Scientist: The target is a bacterial Dabb family protein: MGLPSIENRTVGDCIKHIVMWSVAGANETEKDQAAAAIKLRFEGLRGLIPGLLHLEIGVDFSRVSYACDVVLYSEFSSKEALAAYATHPAHLKVRDELEGMRIARHQVDYVQDGEAVASSSGRALSSAV

The starting minibinder is: QKYKDTDEIFQAGFDIYFDGKENGDKAKGKKEFEELMKEAEKQFPNDKSALSFIYFLYRVLFR

Predicted structure:
Amino acid sequence: MGLPSIENRTVGDCIKHIVMWSVAGANETEKDQAAAAIKLRFEGLRGLIPGLLHLEIGVDFSRVSYACDVVLYSEFSSKEALAAYATHPAHLKVRDELEGMRIARHQVDYVQDGEAVASSSGRALSSAV
Amino acid sequence: QKYKDTDEIFQAGFDIYFDGKENGDKAKGKKEFEELMKEAEKQFPNDKSALSFIYFLYRVLFR
Repeated sequence: MGLPSIENRTVGDCIKHIVMWSVAGANETEKDQAAAAIKLRFEGLRGLIPGLLHLEIGVDFSRVSYACDVVLYSEFSSKEALAAYATHPAHLKVRDELEGMRIARHQVDYVQDGEAVASSSGRALSSAV
Repeated sequence: QKYKDTDEIFQAGFDIYFDGKENGDKAKGKKEFEELMKEAEKQFPNDKSALSFIYFLYRVLFR
């Protein structure tokens, strides 16, 4: 009887899905309200999307001329999970609700390699939902 | 109280909008949202930030 194997599981690389928008609004109050609506609706997807490990809406405070207004920072367990999210009914509902509030979109999807956990691997390896 | 808190009112507003649009009856959705705003005024009359937010949602969703 050998030691319990950690199960030579290949820890899947974490997929980062990062989207930035400018928001609609006639003045700063309306832009703040658009950002709040985006935050409320996207963060409400937590726990509803298979493979969504983390989701956060950040609101820009810098107000420099080249800043976007809001950022979606999200993490998925796999590229397949990210692809399924794109067409998930709960996500599509949120996109439909927010359509008039987001003016410009910029996006980066990338793979975070697994080496980041070498010195404290226990926490990263146990981060499945 | 019909709604536990203002977040429930905001979520109800989005549901009303989505259901009206999905069923091809945005005019019905708009009327239901107007009733929701009246309910918000009754239930949370002193929460000016929440009332301002629900009025903002009405303007943007039913533009």

Colleague: All structures here are predicted, and every verdict on binding is computed from them rather than measured.

Scientist: The first candidate changes the binder by F18H, F53A, L57K and L61F. What do the old residues touch, and what happens?

Colleague: F18 in helix 1 rests against target K93 and D96. In helix 3, F53 covers target Q33, A36 and A37, while L57 grazes A37 and M101, and L61 grazes E97 and M101. The set is computed to be strongly unfavorable. No reliable binding pose emerges. Lost aromatic packing may contribute, but no single change can be blamed.

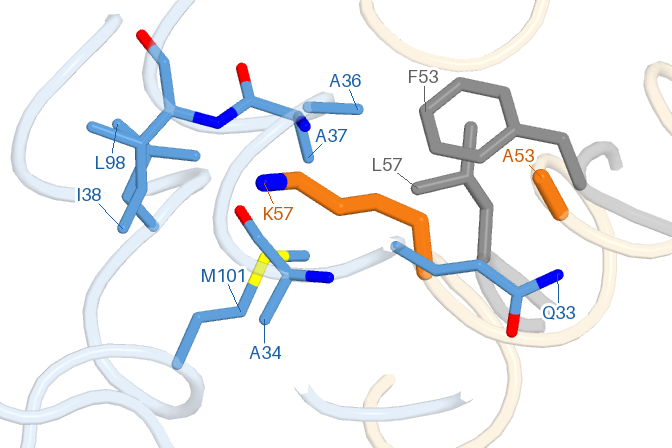
F53A and L57K are overlaid on the earlier pose near target Q33, A36, A37 and M101, with old side chains gray, new ones orange and target residues blue. The close-ups each come from a single predicted structure, whose polar contacts are dashed; the text goes by what most predictions agree on, which may be fewer bonds.

Scientist: What about F14W alone?

Colleague: Binder F14, in helix 1, lies against target R41 and E97. Tryptophan there is computed to be highly unfavorable. The binder has no dependable placement, perhaps because the larger ring doesn't fit between those side chains.

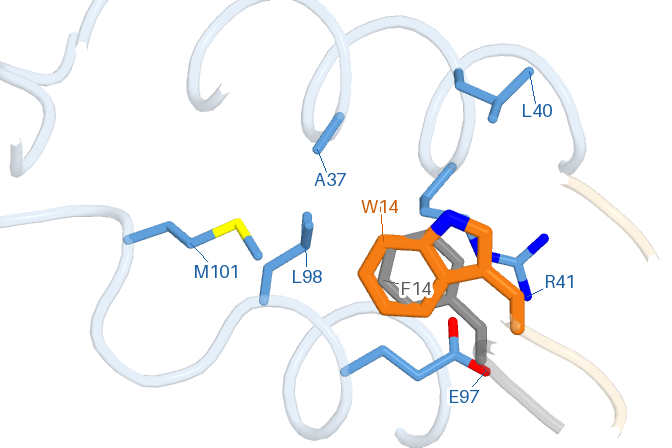
F14W is shown among target L40, R41, E97 and L98.

Scientist: And F14Y, at that same spot against target R41 and E97?

Colleague: This too is computed to be strongly unfavorable, and the pose is uncertain. Tyrosine adds only a hydroxyl, which suggests the site has little tolerance for extra length or a buried polar group.

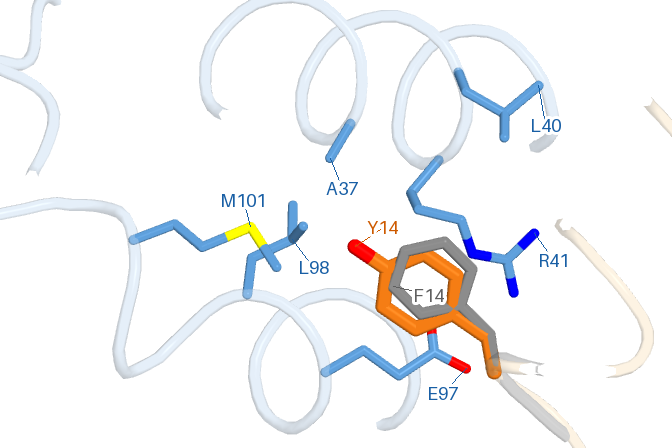
F14Y is overlaid on the earlier pose beside target R41, E97 and L98.

Scientist: How does R59V fare?

Colleague: Binder R59, in helix 3, forms a salt bridge with target E30. Replacing it is computed to be very unfavorable. No convincing complex is predicted. Valine cannot keep the charge pair and suits helices less well, and either could matter.

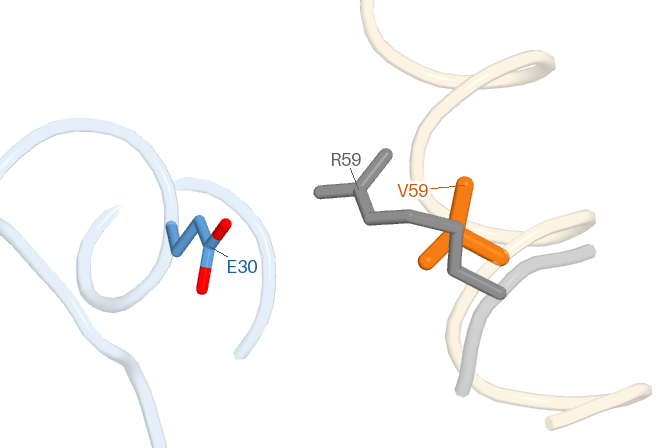
R59V is shown beside target E30.

Scientist: What does Y17W do?

Colleague: Binder Y17, in helix 1, leans on target E97. The change is computed to be favorable and becomes the baseline. W17 spans target D96 and E97, although binder K21 stops packing against D96. The broader ring probably covers more of the carbon portions of these acidic side chains.

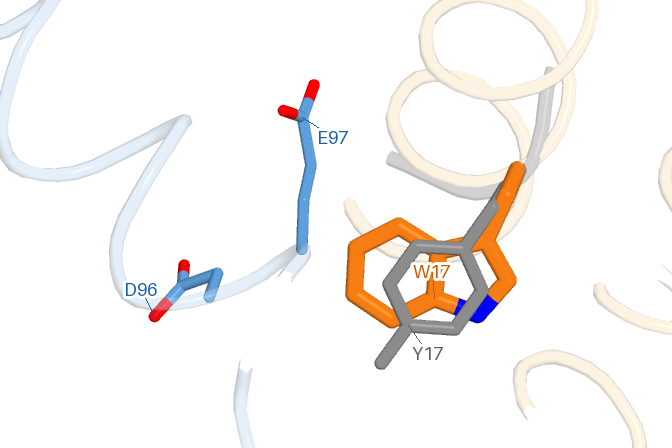
Y17W is shown with target D96 and E97.

Scientist: On that baseline, what about D7Q, F10L, D15E and R63H?

Colleague: Binder D7 and F10 contact target L40. Binder D15 pairs with target K93 while sitting near the like-charged E97, and the binder's terminal R63 brushes target G100. Together the changes are computed to be strongly unfavorable. Q7 keeps its contact, L10 hardly reaches L40, and H63 has no stable partner. E15 even adds a salt bridge to target R41, so an extra charge pair is no guarantee. The contacts don't single out a cause.

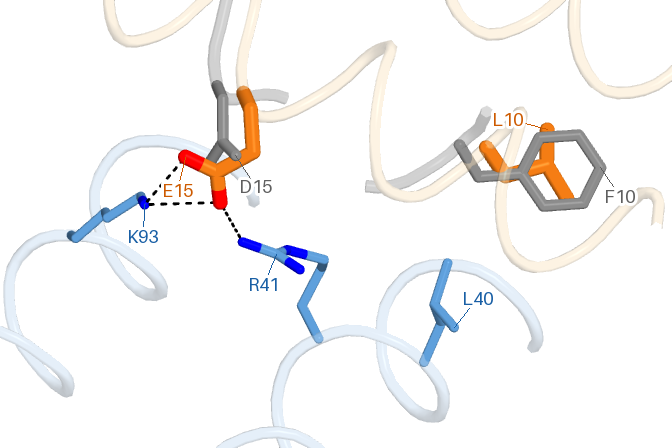
D15E and F10L are shown near target L40, R41 and K93.

Scientist: Suppose the changes are F10A, F18Y, D19Y and V60F.

Colleague: In the baseline, binder F10 meets target L40, F18 meets K93, and V60 meets M101, while binder D19 has no consistent contact. This candidate is computed to be favorable, and all four changes carry forward. A10 only skims L40, but Y18 covers target K93 and D96, Y19 reaches K93, and F60 lies across G100 and M101. Binder F14 also gains target L98, and binder F56 gains M101. Wider aromatic coverage is a plausible reason, though the credit belongs to the group.

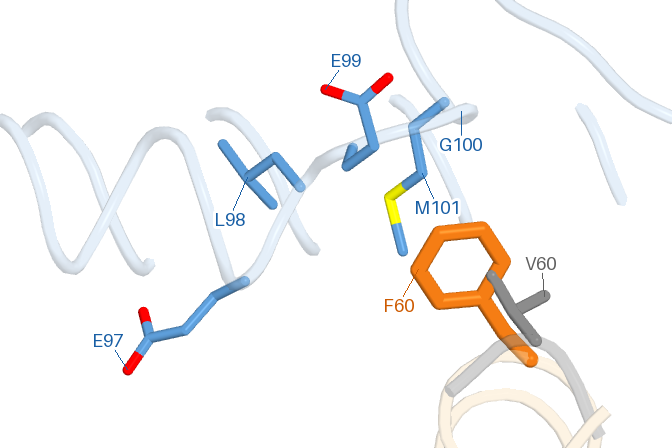
V60F is shown beside target residues E97 through M101.

Scientist: How about F14S with W17R?

Colleague: Binder F14 now sits against target R41, E97 and L98, and W17 against D96 and E97. The pair is computed to be unfavorable by a wide margin. There is no trustworthy pose, and removing both rings likely strips away central packing.

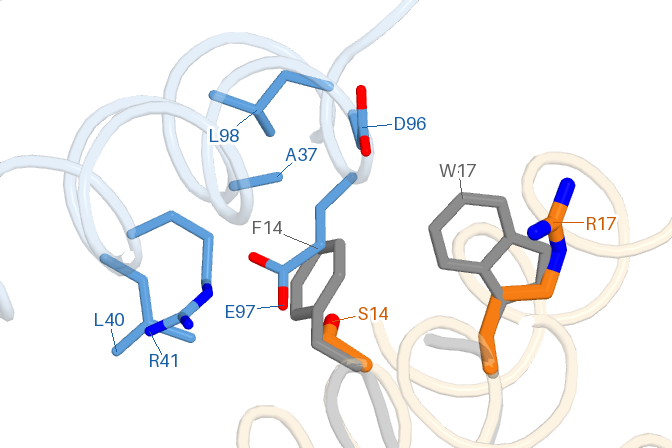
F14S and W17R are overlaid on the earlier pose near target R41, D96, E97 and L98.

Scientist: What comes of Y19W, F53M, F60W and R63Y?

Colleague: Binder Y19 contacts target K93, F53 contacts Q33, A36 and A37, and F60 contacts G100 and M101. Binder R63 hydrogen-bonds to the backbone of target E99. The combination is computed to be highly unfavorable. W19 and Y63 lose steady contact. M53 and W60 keep the old partners, and W60 adds target A24 and a hydrogen bond to the E99 backbone. The losses may outweigh those gains, but the effects can't be separated.

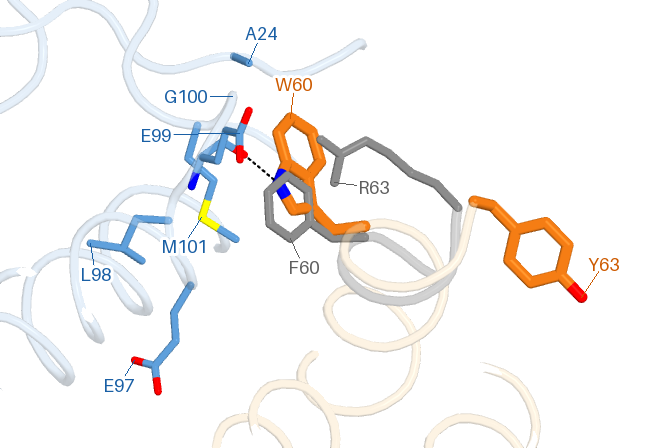
F60W and R63Y are shown with target A24, E99, G100 and M101.

Scientist: And D5S with Q11N?

Colleague: Binder D5 is in a loop with no regular target contact, and Q11, in helix 1, touches target L40. These changes are computed to be favorable, so both join the baseline. S5 still has no partner. N11 keeps L40 and hydrogen-bonds to target R41, which also gains a salt bridge from binder D15. The shorter amide may help position R41, although a contribution from S5 can't be excluded.

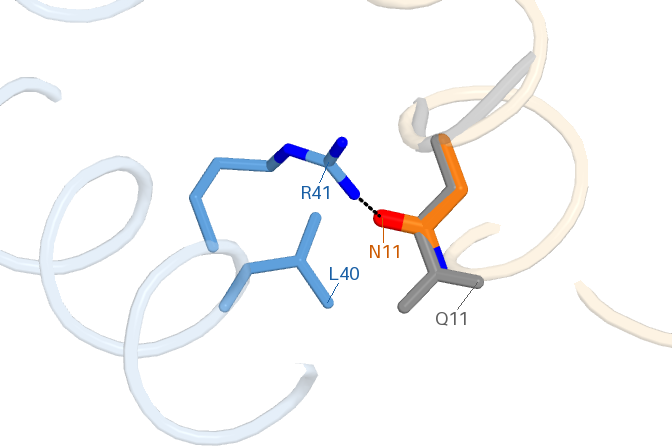
Q11N is shown beside target L40 and R41.

Scientist: What happens with D15R and R59H?

Colleague: Binder D15 now bridges target R41 and K93, close to E97, while binder R59 only grazes target E30. The result is computed to be unfavorable. Neither new residue holds a contact. Binder Y18 loses target D96 and Y19 loses K93, despite a new backbone hydrogen bond between binder S52 and target Q33. Losing the acid between two basic residues is a likely cost.

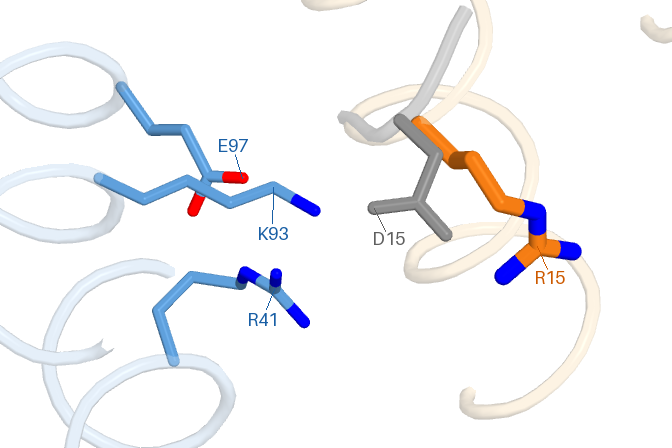
D15R is shown with target R41, K93 and E97.

Scientist: What if D15K alone replaces that partner of target R41 and K93?

Colleague: It is computed to be unfavorable. K15 finds no lasting partner, even with target E97 nearby. The same Y18 and Y19 contacts disappear, though binder F56 gains target E30 and F60 gains L98. The aspartate's salt bridges may also steady the neighboring packing.

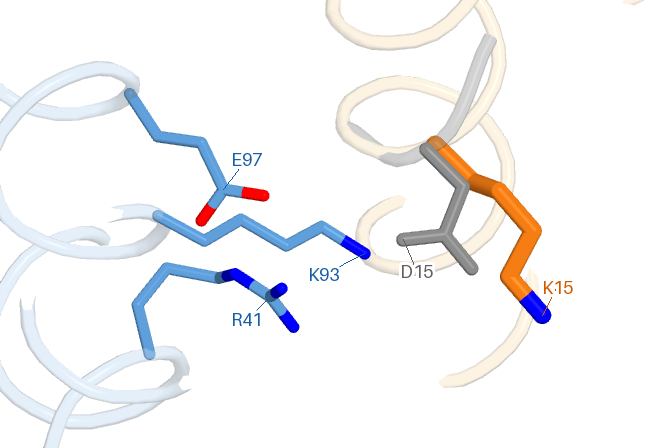
D15K is shown near target R41, K93 and E97.

Scientist: How does D15R do when paired with F60L?

Colleague: Binder D15 has those salt bridges, and F60 covers target G100 and M101. This candidate is computed to be strongly unfavorable. R15 scarcely meets K93, and L60 keeps only M101. Binder F14 loses target L98, Y19 loses K93, and F56 trades M101 for E30. The setback exceeds that of the other D15R candidate, hinting that the ring at binder position 60 matters.

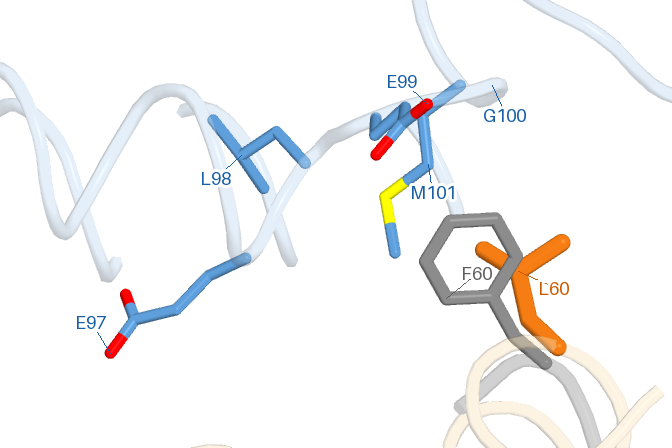
F60L is shown beside target residues E97 through M101.

Scientist: What about A10F, N11K, W17Y and L57I?

Colleague: Binder A10 skims target L40, N11 engages L40 and R41, W17 covers D96 and E97, and L57 brushes A37 and M101. The set is computed to be unfavorable. F10 and K11 both contact L40, but the hydrogen bond to R41 goes, as does its salt bridge with binder D15. Y17 touches its partners only lightly, and I57 has none. Binder F14 swaps target L98 for L40, while F60 picks up L98. Weaker engagement of R41 and the smaller ring at binder position 17 could both contribute.

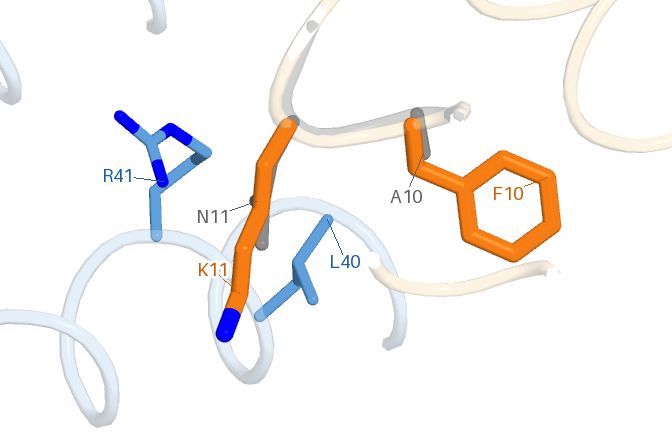
N11K and A10F are shown with target L40 and R41.

Scientist: And W17K by itself, where the ring lies over target D96 and E97?

Colleague: Lysine is computed to be very unfavorable. K17 makes no persistent contact, and binder D15 loses its bridge to target R41. Binder F56 gains target E30, and binder E22 no longer sits close to the like-charged D96, but neither compensates. This acidic patch seems to reward a broad ring at this position more than an opposite charge.

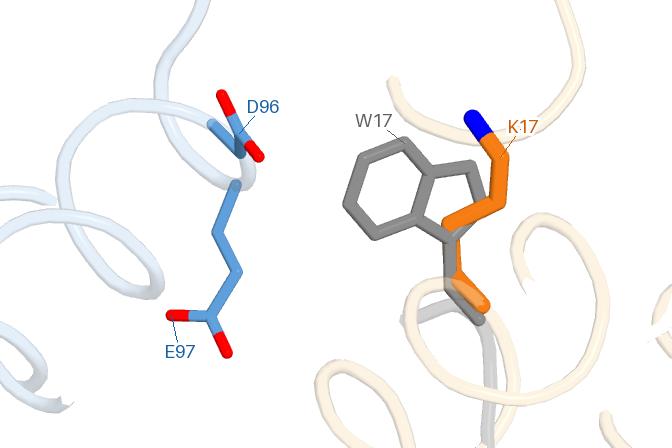
W17K is shown beside target D96 and E97.

Scientist: What does D15L give, in place of the aspartate bridging target R41 and K93?

Colleague: That change is computed to be unfavorable. L15 just brushes K93, binder Y18 loses target D96, and Y19 loses K93. Binder E22 also moves away from D96. Since a neutral residue costs something too, repulsion alone probably doesn't explain D15K, and the acid itself appears useful.

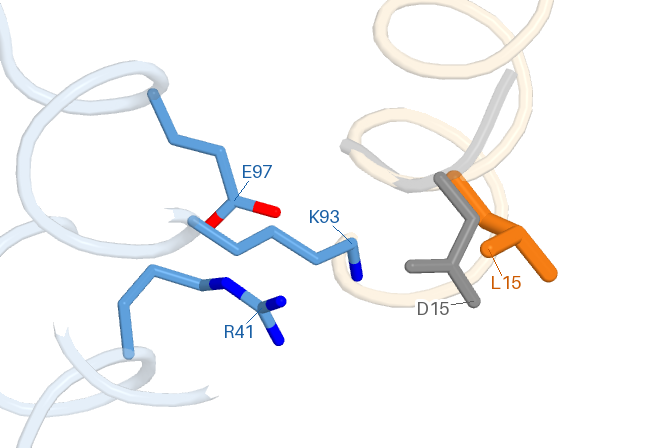
D15L is shown among target R41, K93 and E97.

Scientist: How about F14I with K21I?

Colleague: Binder F14 nestles against target R41, E97 and L98, and binder K21 forms a salt bridge with target D96. The pair is computed to be strongly unfavorable. I14 keeps R41 and E97 but misses L98, I21 has no stable contact, and binder Y18 loses D96. Shorter reach, the missing charge pair or both may be responsible.

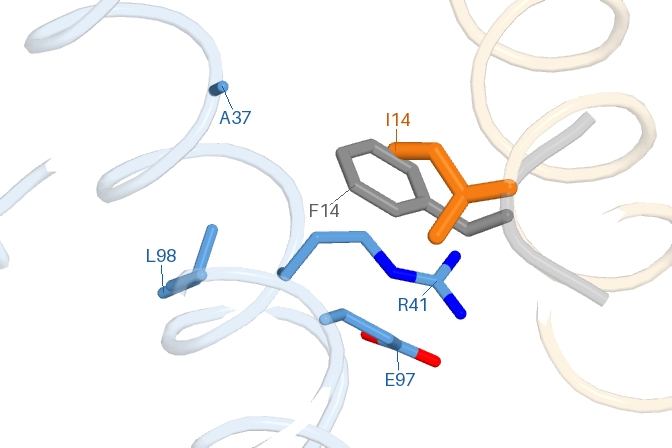
F14I is shown with target A37, R41, E97 and L98.

Scientist: Which design comes out best overall?

Colleague: The one carrying D5S, F10A, Q11N, Y17W, F18Y, D19Y and V60F. It is computed to be far more favorable than the start, with a confidently predicted interface.

Its sequence is: QKYKSTDEIANAGFDIWYYGKENGDKAKGKKEFEELMKEAEKQFPNDKSALSFIYFLYRFLFR

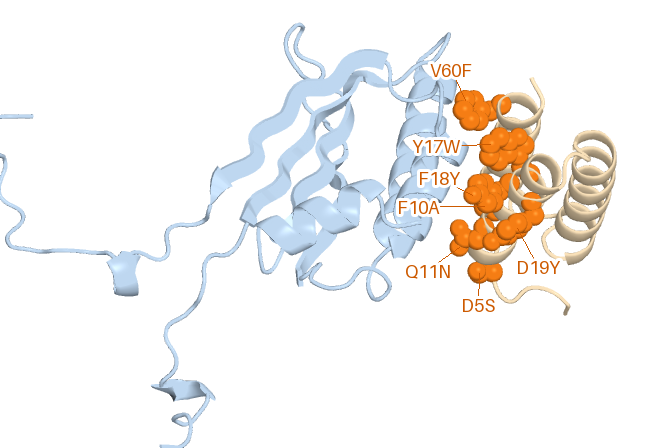
The whole final complex is shown with the target pale blue, the binder pale orange and side chains that differ from the start as orange spheres.

Scientist: So what does this target want from a binder?

Colleague: The predictions favor aromatic packing from two helices, supported by well-placed polar groups. On binder helix 1, that means phenylalanine at 14 against target R41, E97 and L98, tryptophan at 17 over D96 and E97, and aspartate at 15 between R41 and K93. With evidence only from grouped changes, they also favor a short amide at binder 11 for target R41, tyrosines at 18 and 19 around K93, and lysine at 21 for D96.

On helix 3, the favored design sets F53 and F56 against the target helix around Q33, and F60 over the G100 and M101 loop, with the terminal R63 bonding to the target's E99 backbone.

The predictions argue against enlarging binder F14 or adding a hydroxyl to it, putting a basic residue at 17, making 15 basic or hydrophobic, and placing valine at 59, at least in the starting design. Ring size has to suit each site: tryptophan is predicted to help binding at 17 and to harm it badly at 14.